# Reading a nanobody's interface with a RelE/ParE toxin, mutation by mutation

The starting design is a 116-residue nanobody that sits across two helices, a strand and a loop of its target, a type II toxin-antitoxin RelE/ParE family toxin from the Rhizobium/Agrobacterium group. All structures and outcomes here are computed, and none has been tested experimentally.

Target sequence: MGKTADLPAKSTGNPSSTICAAAFKPVGEYRLRPAAEQDLREIWAYGTQRWSHEQAERYLNLLFDKFEEIAAFPDSGEDVSWIKRDYRRRRVGVHMIFYRKLDLAIIDIIRVLHERMDVERQLD

Starting nanobody: EVQLVESGGGLVQAGGSLRLFCAASGFTVSDYTMAWLRQAPGKRREWVALIFSTGITIYADSVKDRFTISRDNAKNTVSLQMNSLKPEDTAIYFCARRGSARRGLWGQGTQVTVSS

In silico complex, binder last:
Amino acid sequence: MGKTADLPAKSTGNPSSTICAAAFKPVGEYRLRPAAEQDLREIWAYGTQRWSHEQAERYLNLLFDKFEEIAAFPDSGEDVSWIKRDYRRRRVGVHMIFYRKLDLAIIDIIRVLHERMDVERQLD
Amino acid sequence: EVQLVESGGGLVQAGGSLRLFCAASGFTVSDYTMAWLRQAPGKRREWVALIFSTGITIYADSVKDRFTISRDNAKNTVSLQMNSLKPEDTAIYFCARRGSARRGLWGQGTQVTVSS
């Protein structure tokens, strides 16, 4: 089994600037809002109905991998503050992950919505 | 220190039951999405069951209605009740935590062997 344990990836910088940058950058985490957890439950239910079991599993894992990537790089998503203040979004497959930063180290995953959904009615 | 330790594996006849346990330290299991995965010889690691912080659960189709993931917040453990076991359930089972930019945390695994 491949453990996807932390690579001992340490520095995010070069030798001369590593001390300050690395020392002040916390490890990112994310939390799923209850509505986002429900979104994932529904995506799983849809996927098992429309795809093979293997495809549904692969897609769910892709979503979780993307949450981890967002937690590592919070500014990587598109700024969508015009929809709701401090919101960002990131595409995965046919879904959009909406999130915001709660503080220095924590990402709040707000919703995971199909790309064709009416975003304004779905976001609180 | 953050740590996951699985236990409860063993040898069981087809049709039998086992209960796996995952003891967590260094964090509160109810704050995270927790999962069980398994890897059979010669196969890719596959997802088995998942429990969200709200308590919502999701199961792989191959184990649905036979396995139950649960957690005991007082003991800070996650468990997997496995009923109606089949030889194809033979695998090393891993407990995992999601929710960090670091790749998932998991333990060393516990072997489950189901004989026909």
């Amino acid at each position: 089994m491949g453990k996807t344990a932390d690579l001992p990836a340490k520095s995010t910088g070069n030798p001369s600037s590593t001390i300050c940058a690395a020392a002040f950058k916390p490890v990112g985490e994310y939390r799923l809002r209850p509505a986002a957890e429900q979104d994932l439950r529904e995506i799983w239910a849809y996927g098992t109905q429309r795809w093979s079991h293997e495809q549904a599993e692969r897609y769910l894992n892709l979503l979780f991998d993307k949450f981890e990537e967002i937690a590592a790089f919070p500014d990587s998503g598109e700024d969508v503050s015009w929809i709701k203040r401090d919101y960002r979004r990131r595409r995965v497959g046919v879904h959009m992950i909406f999130y915001r930063k709660l503080d220095l180290a924590i990402i709040d995953i707000i919703r995971v919505l199909h790309e064709r959904m009416d975003v304004e009615r779905q976001l609180d | 220190e953050v740590q996951l330790v699985e236990s409860g594996g063993g040898l069981v006849q087809a049709g039998g039951s086992l209960r796996l346990f995952c003891a967590a330290s260094g964090f509160t299991v109810s704050d995270y999405t927790m999962a069980w995965l398994r890897q059979a010889p010669g196969k890719r690691r596959e997802w088995v069951a998942l429990i969200f912080s709200t308590g919502i659960t999701i199961y792989a189709d191959s184990v649905k209605d036979r396995f139950t993931i649960s957690r005991d917040n007082a003991k800070n453990t996650v468990s997997l009740q496995m009923n109606s076991l089949k030889p194809e359930d033979t695998a090393i089972y891993f407990c995992a935590r999601r929710g960090s930019a670091r790749r998932g945390l998991w333990g060393q695994g516990t072997q489950v062997t189901v004989s026909s």

Numbering runs sequentially along each chain, with no antibody scheme. The nanobody's CDR2 and neighboring framework lie against target residues from L32 to F64. CDR1 hydrogen-bonds to target E29, while CDR3 follows the target's V27–Y30 stretch and reaches its acidic D65 and E68.

Every mutation is in the nanobody, and each mutant is compared with its parent, the best design up to that point.

## F52→N

Problem: F52 in CDR2 rests against target L32, E37, L40 and F64. Does F52→N bind better or worse than the parent?

Solution: Far worse, by prediction, with no reliable pose. A small polar amide is probably a poor substitute for a ring on this largely hydrophobic patch.

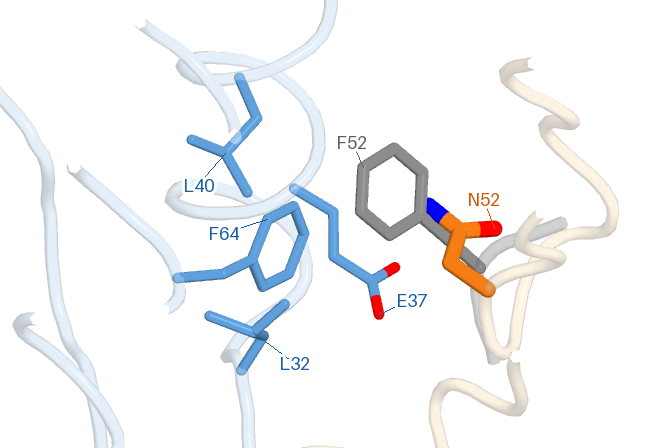
F52→N near target L32, E37, L40 and F64, with the old side chain gray, the new one orange and target residues blue. These views use one predicted model apiece and draw its polar contacts as dashes; some don't hold up in repeat predictions, and the text doesn't count them.

## R102→T

Problem: R102 in CDR3 leans on target V27. How would you describe the impact of R102→T?

Solution: Most likely negligible. Threonine only grazes target V27 and E68, suggesting that arginine's packing here contributes little.

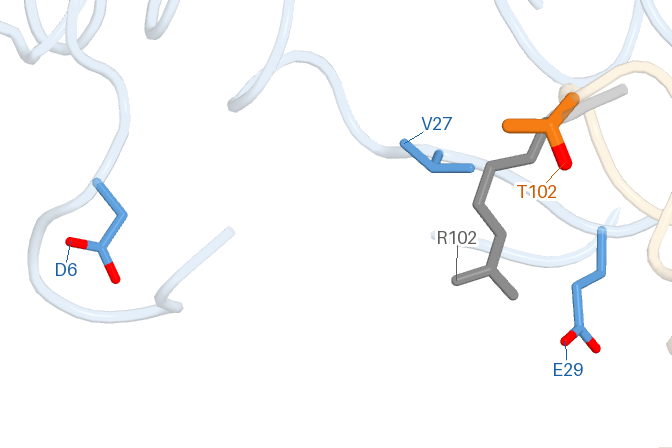
R102→T with target D6, V27 and E29.

## S100→G

Problem: S100 in CDR3 brushes target V27 through Y30, plus E68. With S100→G, is binding increased, decreased or unchanged?

Solution: Decreased, in the prediction. Glycine keeps all those light contacts except V27. Its flexibility may loosen a loop whose neighboring residues pair with the target backbone.

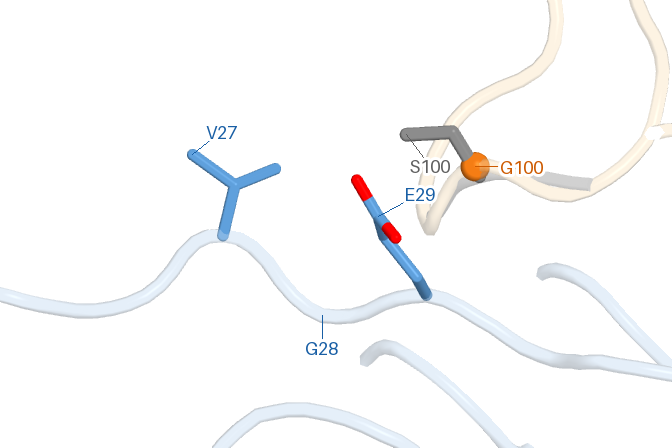
S100→G beside target V27, G28 and E29.

## I56→G

Problem: I56 in CDR2 lies against target R41. Suppose I56→G is introduced: what happens to binding?

Solution: It probably weakens. Glycine hardly reaches R41, and nearby the nanobody loses S53's backbone hydrogen bond to target E37 and T54's packing on target P34. Isoleucine seems both to cover arginine's hydrocarbon stem and to steady CDR2.

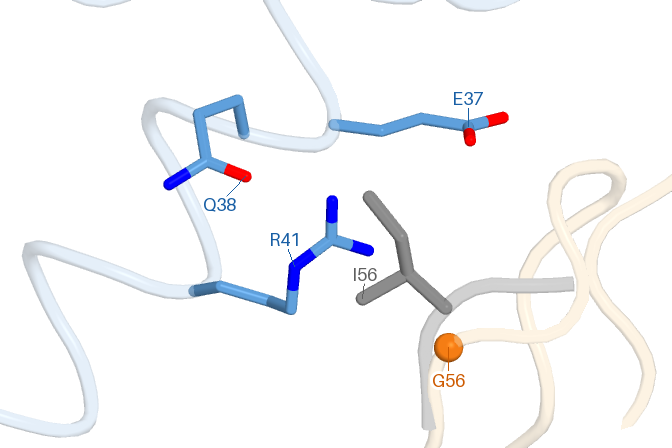
I56→G with target E37, Q38 and R41.

## R98→Y

Problem: R98 in CDR3 packs against target F64 and forms salt bridges with target D65 and E68. Does R98→Y help or hurt?

Solution: Predicted binding improves, and this mutant becomes the parent. Tyrosine keeps the F64 contact but gives up the salt bridges. Nanobody Y32 and G99 also lose a hydrogen bond each, to target E29 and Y30 respectively, and T33 comes off F64. Tyrosine may fit beside F64 better, though the contacts alone don't explain the gain.

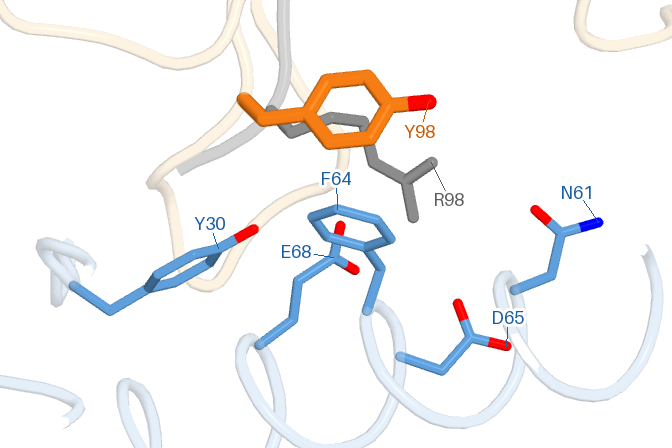
R98→Y among target Y30, N61, F64, D65 and E68.

## A101→S

Problem: A101 in CDR3 pairs backbone to backbone with target G28 and nestles against G28, A71 and A72. What impact does A101→S have?

Solution: Little to none is predicted. Serine keeps those contacts and adds hydrogen bonds to target K25, P26 and G28. These may merely replace bonds to water.

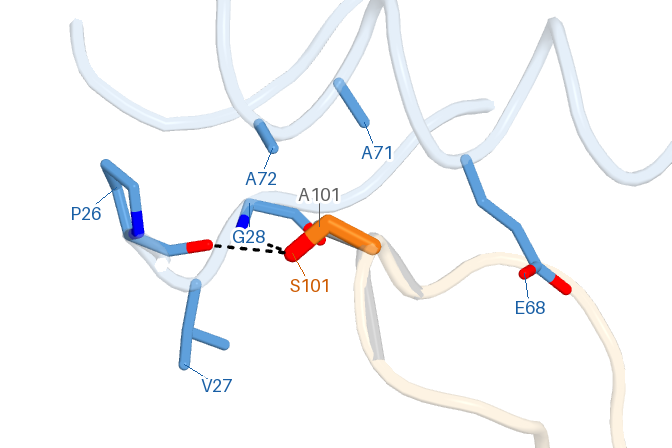
A101→S with target P26, V27, G28, E68, A71 and A72.

## Y98→F

Problem: The parent's Y98 sits against target F64. Does Y98→F raise binding, lower it or leave it unchanged?

Solution: Predicted binding falls sharply. Phenylalanine still contacts F64, although nanobody R102 slips off target V27. An aromatic ring alone is apparently not enough. Both tyrosine and arginine have polar tips, which may suit the acidic surroundings, but no specific bond to the hydroxyl accounts for the drop.

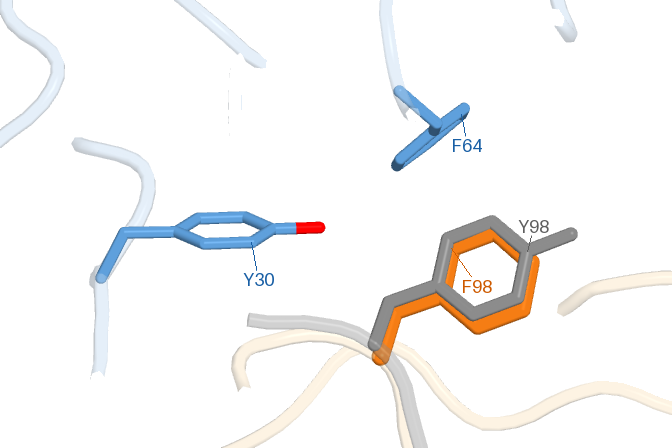
Y98→F beside target Y30 and F64.

## F52→V and I58→K

Problem: F52 covers target L32, E37, L40 and F64, while I58 in CDR2 packs against target R41 and W44. What happens with F52→V and I58→K together?

Solution: Binding is expected to weaken greatly, and no dependable pose emerges. Valine may underfill the hydrophobic patch, and lysine may be repelled by R41. Their effects can't be separated.

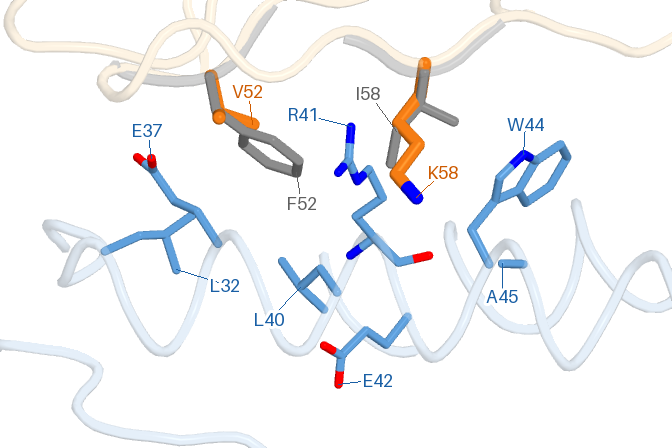
F52→V and I58→K laid onto the parent's pose, near target L32, E37, L40, R41 and W44.

## T33→M

Problem: In the parent, T33 of CDR1 only skims target L32 and E37. Is T33→M better or worse?

Solution: Much worse, as modelled. Methionine reaches target L32 and F64, while nanobody F52 loses its packing on those same residues. The longer side chain probably crowds the ring out of its place.

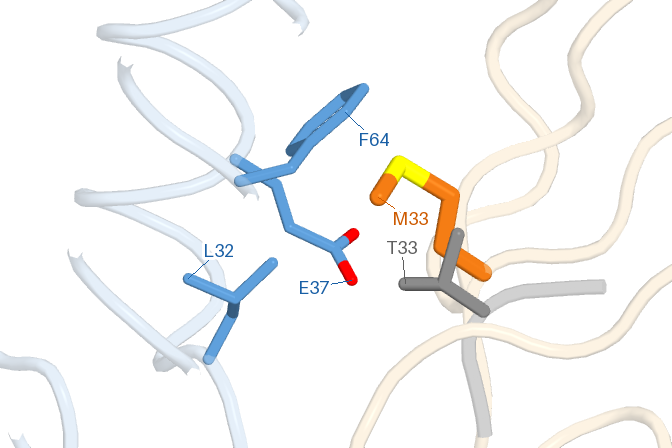
T33→M with target L32, E37 and F64.

## R103→K

Problem: R103 in CDR3 forms a salt bridge with target D65. What is the impact of R103→K?

Solution: Probably negligible. Lysine pairs with both D65 and E68 on the target, but it keeps the same charge, and the extra bridge brings no evident benefit.

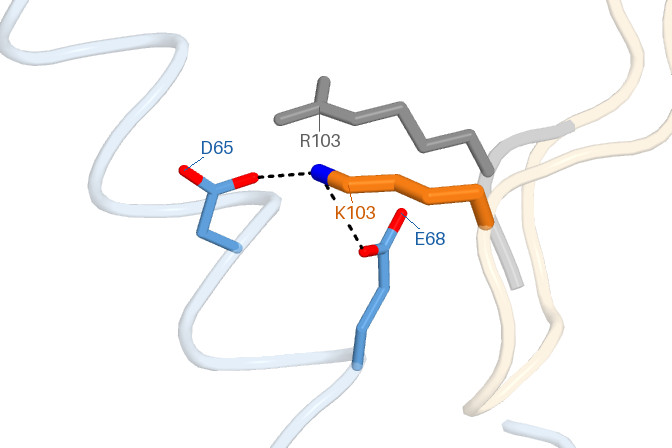
R103→K facing target D65 and E68.

## A101→K

Problem: A101 contacts target G28, A71 and A72, with a backbone hydrogen bond to G28. Is binding increased, decreased or unchanged by A101→K?

Solution: Essentially unchanged, the prediction says. Lysine gives up those contacts and just brushes target E68. Given the serine result too, this position's contacts look dispensable.

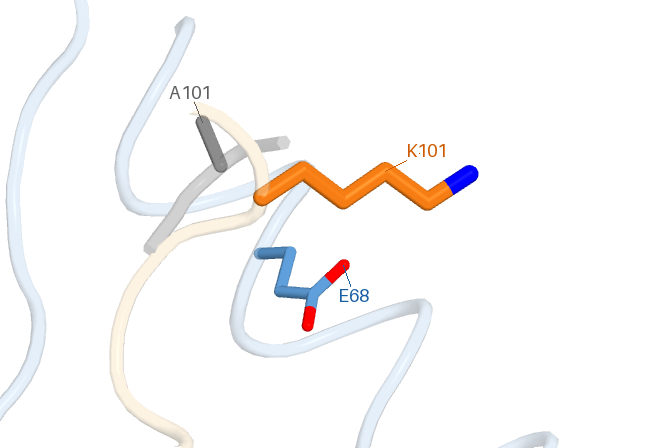
A101→K near target E68, with the old binder laid onto the new pose.

## R103→G

Problem: Suppose R103, with its salt bridge to target D65, is replaced through R103→G. What happens?

Solution: Binding likely improves, and the mutation is carried forward. The bridge disappears, glycine scarcely touches target E68, and the pose shifts. Since lysine made no difference, shedding a long side chain or freeing the backbone may be what lets the nanobody settle better.

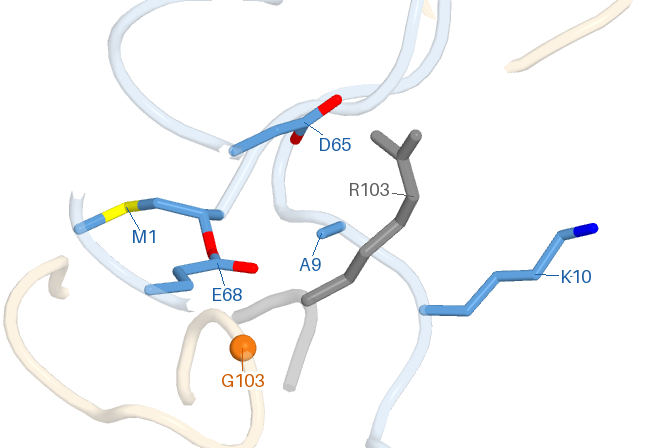
R103→G with target M1, A9, K10, D65 and E68.

## A96→I

Problem: A96, at the base of CDR3, has no persistent contact with the target. Does A96→I bind better or worse?

Solution: Neither, as computed. The pose shifts and nanobody W47 gains a backbone hydrogen bond to target E57. Isoleucine itself makes no steady contact, which may be why it is tolerated.

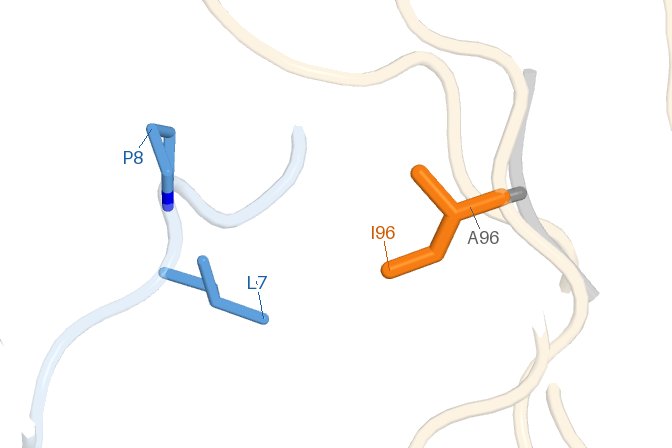
A96→I with target L7 and P8.

## S53→P and G104→R

Problem: S53 in CDR2 hydrogen-bonds to target E37 through backbone and side chain, and G104 in CDR3 lightly touches target E68. What is the impact of S53→P with G104→R?

Solution: Most likely positive, making this mutant the parent. Arginine forms salt bridges with target D65 and E68. Proline gives up both bonds to E37, and nanobody T54 loses its backbone bond there too. As the pose shifts, nanobody W47 and Y59 gain backbone hydrogen bonds to target E57 and W44 respectively, and D61 meets target T48. Charge pairing is a plausible cause, but neither mutation is tested alone.

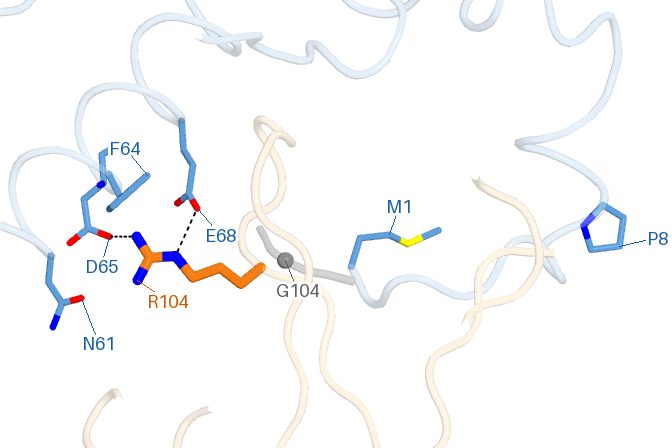
G104→R with target M1, P8, N61, F64, D65 and E68.

## I58→V

Problem: I58 rests on target R41 and W44. Does I58→V strengthen binding, weaken it or leave it alone?

Solution: Predicted binding stays about level. Valine keeps both contacts, so a slightly smaller branched hydrophobic side chain seems sufficient.

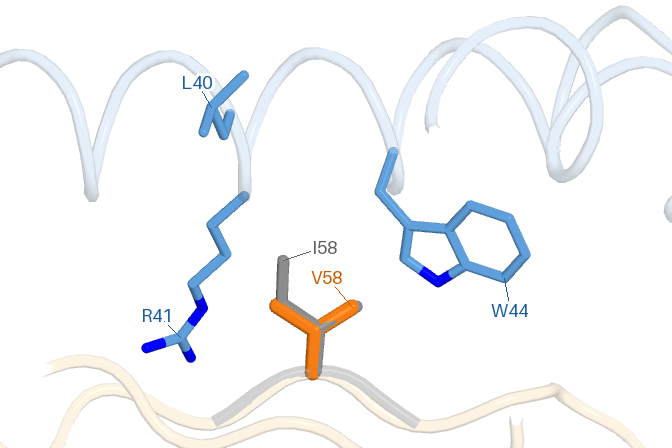
I58→V against target L40, R41 and W44.

## P53→V

Problem: The parent's P53 makes only glancing contact with target E37. What would P53→V do?

Solution: Probably very little. Valine has the backbone NH that proline lacks, and nanobody positions 53 and 54 both regain backbone hydrogen bonds to E37. Nanobody I58 also reaches target L60. Neither those bonds nor proline itself appears essential.

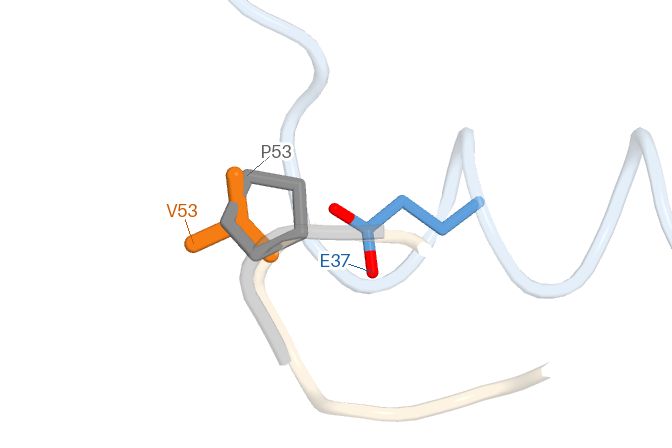
P53→V beside target E37.

## I58→D and Y59→I

Problem: I58 packs against target R41 and W44, and its neighbor Y59 makes a backbone hydrogen bond to W44. Do I58→D and Y59→I together bind better or worse than the parent?

Solution: Worse; predicted binding drops. Aspartate keeps both contacts and adds a salt bridge to R41, while isoleucine preserves the backbone bond. Placing a charge against tryptophan may cost more than the bridge returns, though losing the tyrosine ring could also be responsible.

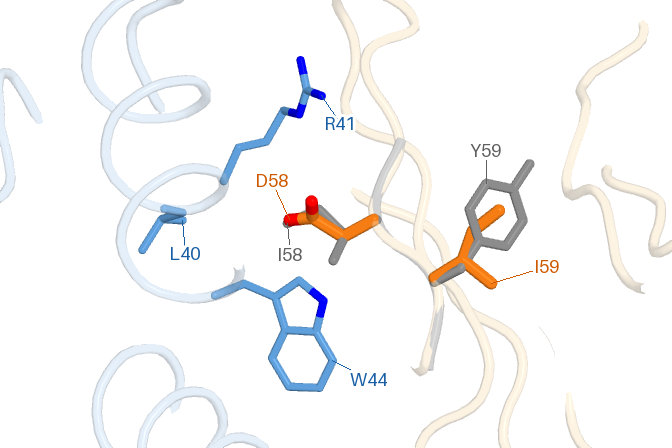
I58→D and Y59→I with target L40, R41 and W44.

## The best design and what the target wants

The best design carries S53→P, R98→Y, R103→G and G104→R. It is predicted to bind far better than the start, with a confidently modelled interface.

Final nanobody: EVQLVESGGGLVQAGGSLRLFCAASGFTVSDYTMAWLRQAPGKRREWVALIFPTGITIYADSVKDRFTISRDNAKNTVSLQMNSLKPEDTAIYFCARYGSARGRLWGQGTQVTVSS

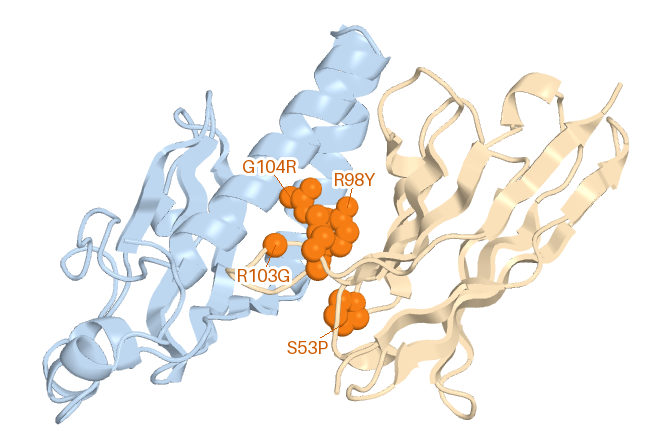
The final complex, with the target pale blue, the nanobody pale orange and side chains that differ from the start as orange spheres.

The predictions favor a hydrophobic center, with nanobody F52 on target L32, L40 and F64 and a small residue at 33 to leave it room. Along target R41 and W44, they favor isoleucine at nanobody position 56 and isoleucine or valine at 58. Framework W47 packs alongside on target W44, E57 and L60, though it is never varied.

In CDR3, they favor tyrosine at 98 against target F64, serine over glycine at 100, and glycine at 103. Arginine at 104 complements target D65 and E68, although its benefit is seen only together with P53. Nanobody positions 53, 96, 101 and 102 tolerate the other substitutions tried.

The predictions argue against shrinking F52, a long side chain at 33, glycine at 56 or 100, and phenylalanine at 98. Charge at 58 is also suspect, though both examples come with a second mutation. On this target, an extra hydrogen bond or salt bridge is by itself a poor guide to better predicted binding.